Minibinder design against a Cohnella lasso peptide biosynthesis B2 protein

The site on this target, the lasso peptide biosynthesis B2 protein from Cohnella, is a largely nonpolar surface built from strands, helices and loops, with threonines and charged residues mixed in. A binder has to cover the greasy parts without stranding polar groups away from water. Here that task falls to a 64-residue minibinder with two helices. All structures and binding outcomes below are computed, not measured.

Target sequence (possibly a single domain of the protein): MTARGWIAFWRRPREKRKLMLEALVFLAWARVMKLLPFSRLKLTFGQPMAETARVHDLAQERLIRGISEAVRVMSRHTLWESQCLVQALAARRMLERRHLDSTLYLGTAKDKMGNLIAHAWLRSGTIYLTGGQERLLFTTVACFGSEREAVGK

Starting binder: DRERRERLRREIERAQRRYRRAKRFMNRIQNSGGPLDPDEIREFDRMIDEILDILEILRELFNQ

This is the structural model for those sequences.
Amino acid sequence: MTARGWIAFWRRPREKRKLMLEALVFLAWARVMKLLPFSRLKLTFGQPMAETARVHDLAQERLIRGISEAVRVMSRHTLWESQCLVQALAARRMLERRHLDSTLYLGTAKDKMGNLIAHAWLRSGTIYLTGGQERLLFTTVACFGSEREAVGK
Amino acid sequence: DRERRERLRREIERAQRRYRRAKRFMNRIQNSGGPLDPDEIREFDRMIDEILDILEILRELFNQ
């Protein structure tokens, strides 16, 4: 972490600093969870093929965007790999703590070399918290809604 | 290793078709409004198992 990075961190409002520290914790947690056998990890994804509603109010929207920014920013400062799946799992956990539902998407595509690649992205309401910028390049192969609320589209 | 990549490609294409089929099934259930009969419950369970099976294939792609 550069000195400029530390100064920028401490100049942020207290609420944003709290979100950033929480994001760091859950990025570490998600990295550890990724080490589990996929058979166990998939149980934490939610209800298969369920998609959560695309509705939320302004207060929820602001919080969701704050979580998205916190995870995105802090993922660049971790010592471990912060790939799309790790970011999505961390953001999803932060949303769960606030009783906000979300949908995890998994998709595949080919890169420029023709190699098969996978991508994970997370949506809550109409906001894509992680991985949304490239989602249209991927073909979805699975989605998972929050455990309790999967009714809707 | 070229044969492995081709096999992986075919599995992914199958997964994409399974996803589309599952989406159509979910849309039908949502629109029907009635309780599922036993045959529909079994079909739903099979489709979910197929979707979860794709995760083993994705594990390799996420770890490359």

Each design mutates the current lead, initially the starting binder, and is compared with it. Mutations are always in the binder.

Design 1. Predicted binding by the Q30E, N63P variant resembles that of the current lead. Binder position 30, in the first helix, makes no lasting target contact as either residue. Near the end of the second helix, Asn63 only grazes target Lys34, whereas Pro63 hydrogen-bonds to it through the backbone and touches target Gln83. Binder Leu61 gains target Ile117, but binder Gln64 loses its hydrogen bond to the target's Leu116 backbone. These changes may cancel, and neither mutation is kept.

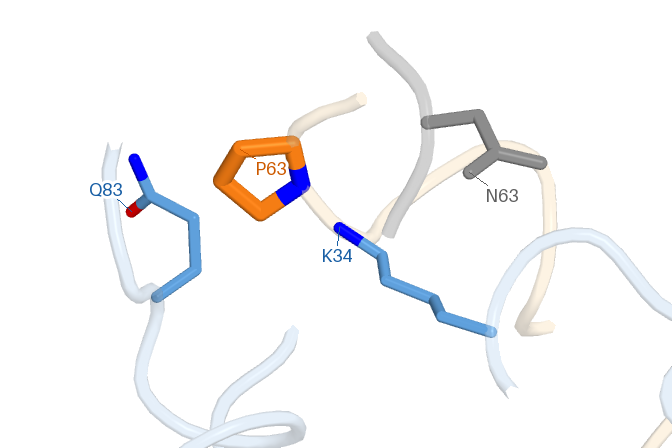
N63P beside target Lys34 and Gln83, with the old side chain gray, the new one orange and target residues blue. Here and below, any dashes link polar atoms that lie close in one sampled model; the text goes by what most predictions agree on, which may be fewer bonds.

Design 2. Binding-wise, the E56P variant is predicted to be improved. Neither glutamate nor proline at this second-helix position holds a contact with the target, but binder Ile54 now reaches target Val141. Proline usually disturbs a helix, so a small change in shape may seat its neighbors better, though the contacts do not establish this. The variant becomes the current lead.

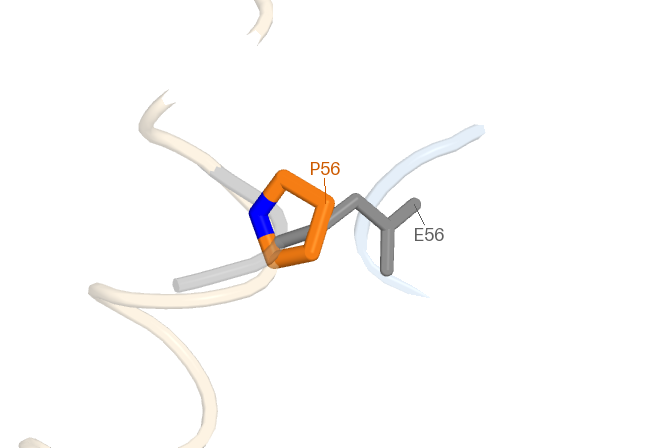
E56P, with no target residue near enough to be drawn.

Design 3. What the L55V, L61Y variant does to predicted binding is reduce it. In the second helix, Leu55 lies against target Phe38, Lys42 and Phe144; the shorter valine keeps only Phe38 and picks up Leu106. Tyr61 retains target Leu116 but trades Ala118 for Ile117. Binder Leu58 shifts toward target Thr108 and Ala118, both it and binder Ile54 leave target Val141, and the Gln64 hydrogen bond disappears. The helix seems to sit differently, and either mutation could be responsible. Both are dropped.

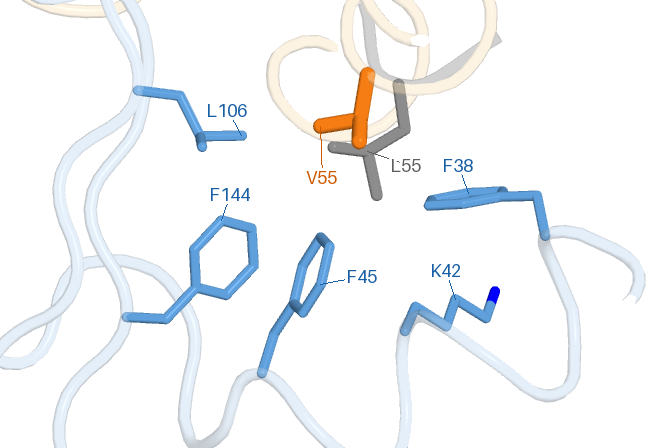
L55V among target Phe38, Lys42, Phe45, Leu106 and Phe144.

Design 4. For L61I, the predicted call is worse. Isoleucine keeps leucine's target partners, Leu116 and Ala118, and adds Ile117. Elsewhere, however, binder Ile12 loses target Leu116, binder Ile54 loses target Val141, and binder Phe62 loses target Leu106. Branching next to the backbone may unsettle the surrounding packing even though the side chain's size is the same. Leu61 stays.

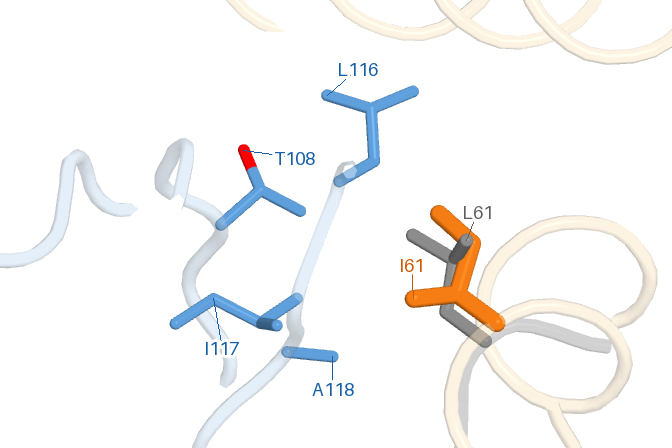
L61I near target Thr108, Leu116, Ile117 and Ala118.

Design 5. Computed binding by the I29M, I51V variant surpasses that of the current lead. Position 29, in the first helix, has no persistent target contact before or after. In the second helix, Val51 touches target Met49 and Ala142 just as isoleucine does, so the smaller side chain appears sufficient. The contacts do not explain the gain or assign it to either mutation. Both are carried forward.

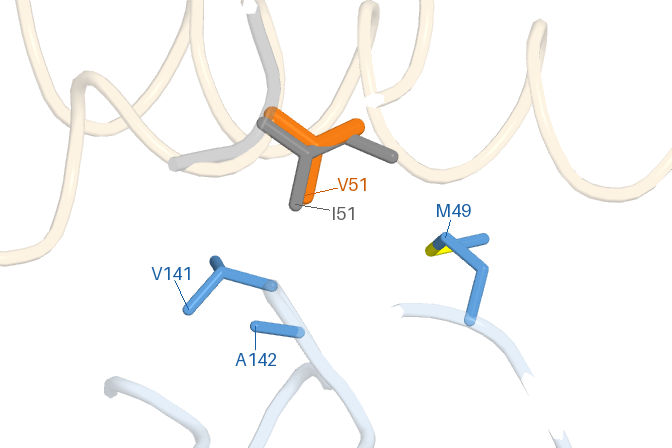
I51V near target Met49, Val141 and Ala142.

Design 6. The Y19W, L55K variant is predicted to be severely impaired in binding. No reliable bound arrangement emerges, so only the old contacts can guide interpretation. Tyr19, in the first helix, spans target Met49 and the strand from Thr140 to Cys143, where tryptophan may be too bulky. Lysine at 55 would bring a positive charge between target Phe38 and Phe144 and close to Lys42. Either could disrupt the interface, and the lead stands.

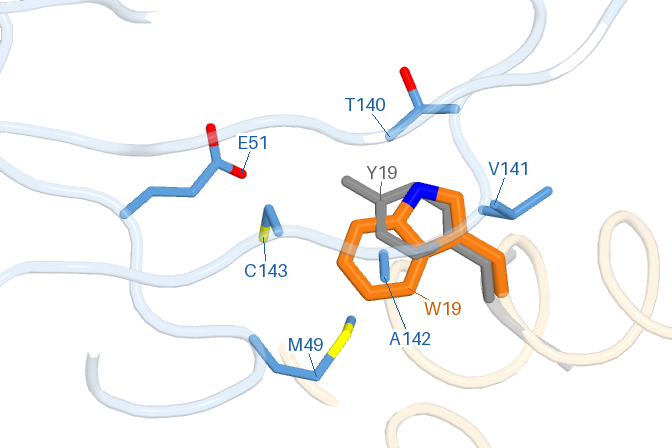
Y19W, overlaid on the earlier design's pose, with target Met49, Glu51 and Thr140 through Cys143.

Design 7. L61I, now made in the lead containing Met29 and Val51, reduces predicted binding. Isoleucine again adds target Ile117 to Leu116 and Ala118, while neighboring binder Phe62 this time loses target Cys84 and Ala120. The same outcome in two backgrounds suggests that leucine's shape suits this position, and that an extra local contact need not help the whole interface. The mutation is discarded.

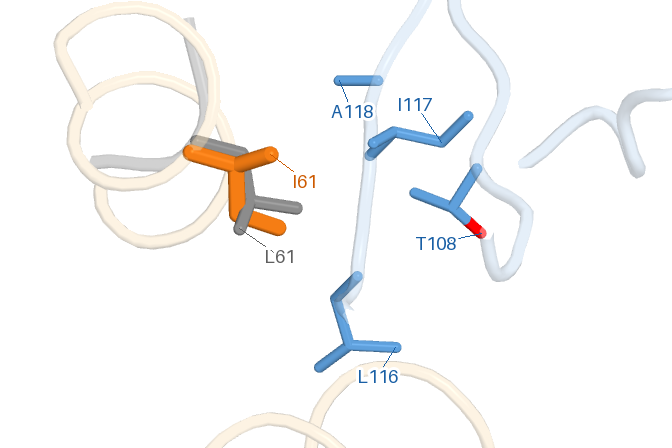
L61I with target Thr108 and Leu116 through Ala118.

Design 8. For Y19R with N63S, the computed call is far worse. The variant cannot be placed on the target with confidence. Arginine replaces the ring covering target Met49 and Thr140 through Cys143 with a flexible, charged chain, while serine replaces an asparagine that only brushes target Lys34. Losing Tyr19 is the likelier cause, given its broad contact, but it is not tested alone. Neither mutation is retained.

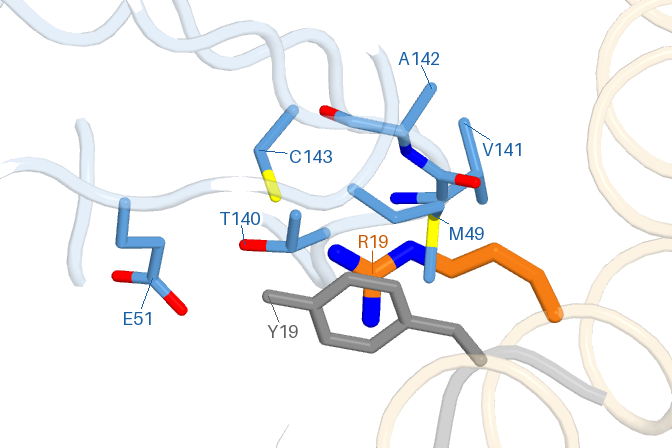
Y19R with target Met49, Glu51 and Thr140 through Cys143.

Design 9. Binding by the Q16R, M26K variant is expected to surpass that of the current lead. Both positions are in the first helix. Arg16 preserves glutamine's hydrogen bond to target Thr108 and its contact with Thr139, and also bonds to the Thr108 backbone. Where Met26 simply rests against target Met49, Lys26 hydrogen-bonds to that residue's backbone and forms a salt bridge with target Glu51. Binder Lys23 gives up its Met49 contact. Long, basic side chains plausibly suit these backbone oxygens and the nearby acid, though their separate contributions are unknown. This becomes the current lead.

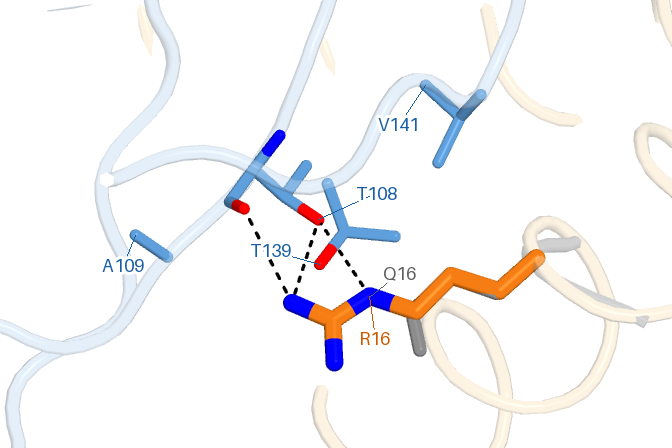
Q16R near target Thr108, Ala109, Thr139 and Val141.

Design 10. Binding-wise, the I12V, L58V variant is essentially unchanged in the prediction. Val12, in the first helix, keeps isoleucine's contacts with target Thr108 and Leu116. In the second, Leu58 nestles against target Leu106 and Val141, whereas valine only skims these and Ala118. Binder Phe62 also loses target Leu106 and Ala120. Some loosening here is apparently tolerated, which cautions against blaming the L61I results on Phe62 alone. The lead is kept.

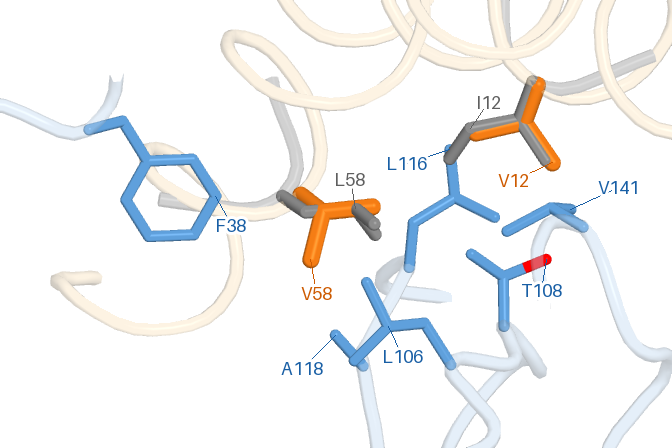
L58V and I12V with target Phe38, Leu106, Thr108, Leu116, Ala118 and Val141.

Design 11. What the A15L, L55A variant does to modelled binding is reduce it sharply. Leu15, in the first helix, touches only target Val141, as alanine does. Ala55 keeps target Phe38 but cannot reach Lys42 or Phe144. Binder Leu52 gains a backbone hydrogen bond to target Lys42, but the binder loses the Gln64 hydrogen bond and the contacts of Tyr19 with target Cys143 and Ile54 with target Val141. Crowding at 15 and a gap at 55 may both contribute. The pair is rejected.

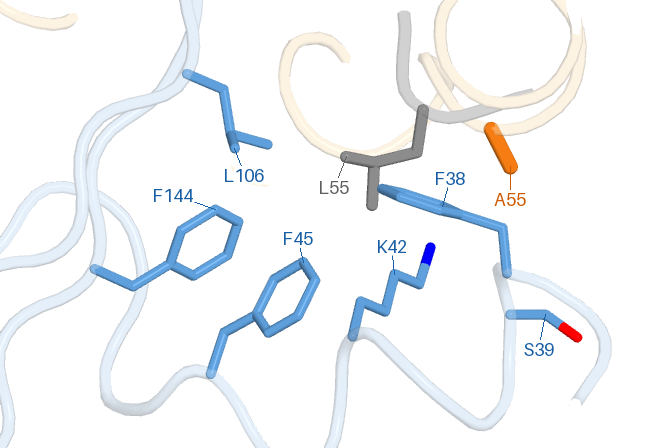
L55A with target Phe38, Ser39, Lys42, Phe45, Leu106 and Phe144.

Design 12. For A15L with L55R, the predicted call is far worse. No credible complex is obtained. Arginine would put a charge into Leu55's mostly nonpolar surroundings, beside the like-charged target Lys42, echoing the lysine of design 6. Leucine may also crowd target Val141, so the cause cannot be isolated. The lead remains in place.

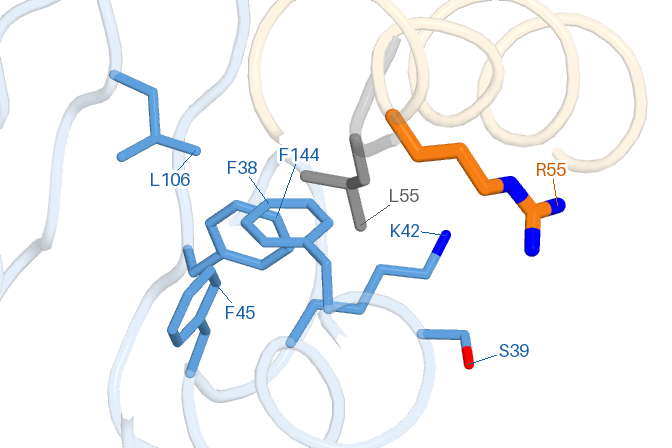
L55R with target Phe38, Ser39, Lys42, Phe45, Leu106 and Phe144.

Design 13. Predicted binding by the L55A variant trails that of the current lead. Alanine retains target Phe38 and loses Lys42 and Phe144, with no other contact changes. This isolates the value of Leu55, which probably fills the space between the target's helix and strand. The drop is smaller than in design 11, suggesting that A15L adds its own penalty there. Leu55 is retained.

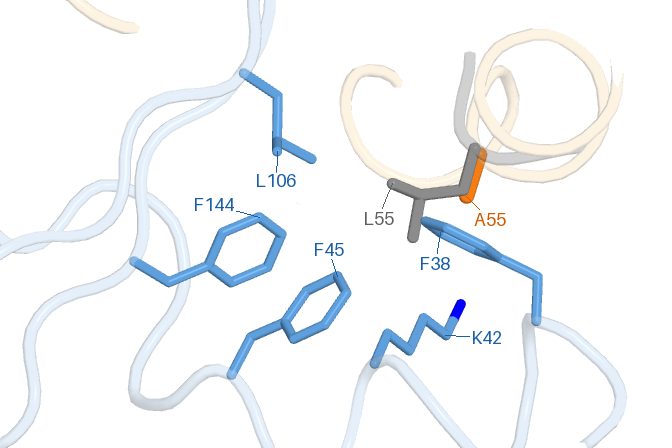
L55A with target Phe38, Lys42, Phe45, Leu106 and Phe144.

Design 14. For the G34R, L36M variant, computed binding is about the same. Both positions lie in the loop joining the binder's helices, and neither engages the target consistently before or after mutation. That separation probably explains the tolerance. Neither mutation is adopted.

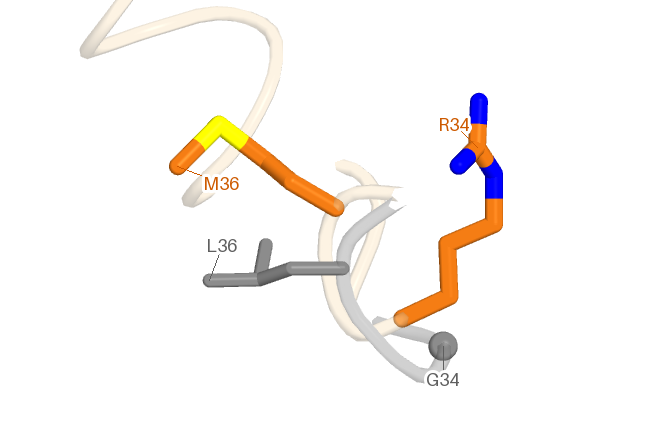
L36M and G34R, with no target residue within drawing range.

Design 15. The I12Y, R59W variant lowers predicted binding. Tyr12 contacts target Thr108 and Leu116, like isoleucine. In the second helix, Arg59 touches target Phe38 and hydrogen-bonds to the backbone of target Leu35 and Leu36; tryptophan keeps Phe38 but exchanges those bonds for contacts with Leu41, Phe45 and Leu85. Binder Arg16 also loses its bonds to target Thr108, perhaps displaced by the nearby tyrosine, and binder Tyr19 loses target Cys143. The added nonpolar contact seems not to repay these losses. Both mutations are dropped.

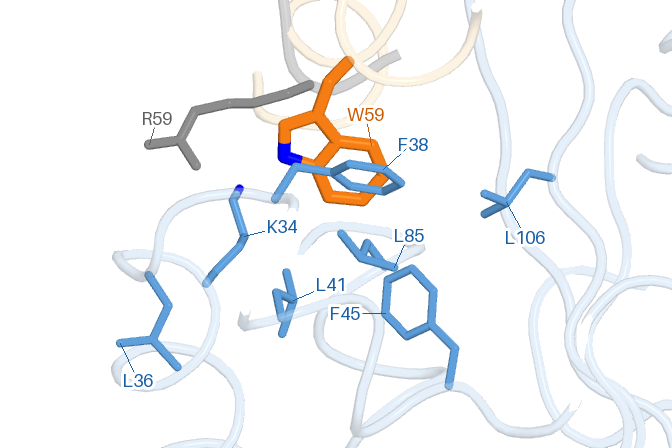
R59W among target Lys34, Leu36, Phe38, Leu41, Phe45, Leu85 and Leu106.

Design 16. For L8W with I48Y, the modelled call is far worse. Position 8, in the first helix, only glances off target Leu116 as either residue. In the second helix, Ile48 meets target Pro48 and Met49, but tyrosine keeps only Pro48, and binder Lys26 loses its salt bridge to target Glu51. The larger ring may disturb the fit around this target loop, although Trp8 cannot be ruled out. The lead is unchanged.

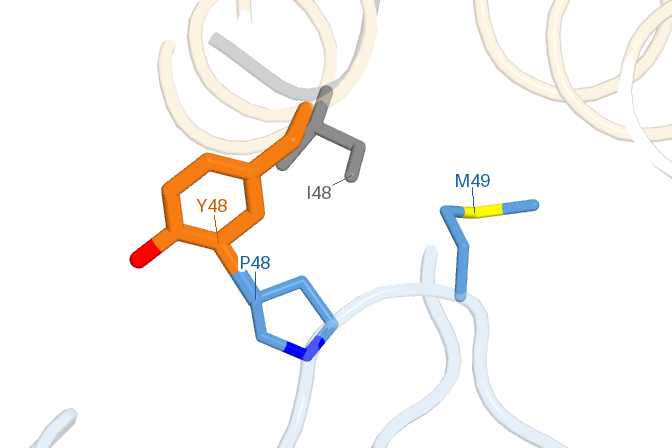
I48Y beside target Pro48 and Met49.

The best design overall is design 9, which combines E56P, I29M, I51V, Q16R and M26K. Its predicted binding is far better than that of the starting binder, and its interface is modelled with confidence.

Final binder: DRERRERLRREIERARRRYRRAKRFKNRMQNSGGPLDPDEIREFDRMIDEVLDILPILRELFNQ

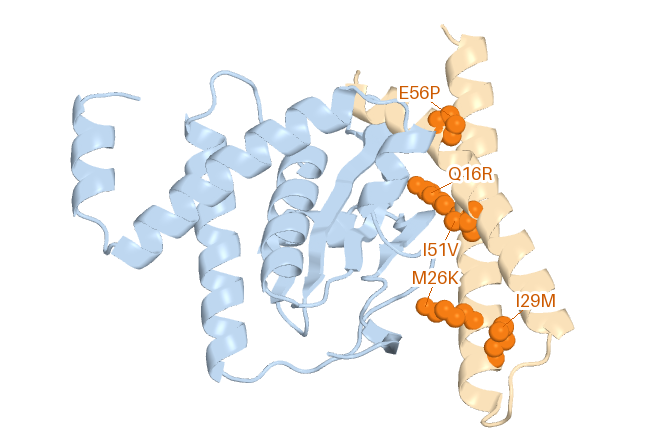
The whole final complex, with the target pale blue, the binder pale orange and side chains that differ from the start as orange spheres.

The predictions favor a closely fitted nonpolar center on the binder. Leu55 bridges target Phe38, Lys42 and Phe144, and Leu61 lies against target Leu116 and Ala118; these two have direct support from single mutations. Tyr19 covers target Met49 and Thr140 through Cys143, Ala15 offers a small side chain to target Val141, and Ile48 and Val51 give aliphatic cover to target Met49. Phe62 contacts a broad target patch including Leu85, Leu106 and Ala120, though it is never varied. Around this center, the predictions favor long, basic side chains with specific partners: Arg16 at target Thr108, Lys26 at target Glu51 and the Met49 backbone, and Arg59 at the target's Leu35 and Leu36 backbone. Pro56 also helps, apparently indirectly, while positions 12 and 58 tolerate valine.

The clearest things to avoid are shrinking Leu55 and putting isoleucine at 61. On the less certain evidence of paired mutations, the predictions also disfavor positive charge at 55, replacing Tyr19, enlarging Ala15, and introducing bulky aromatics at 8, 12, 48, 59 or 61.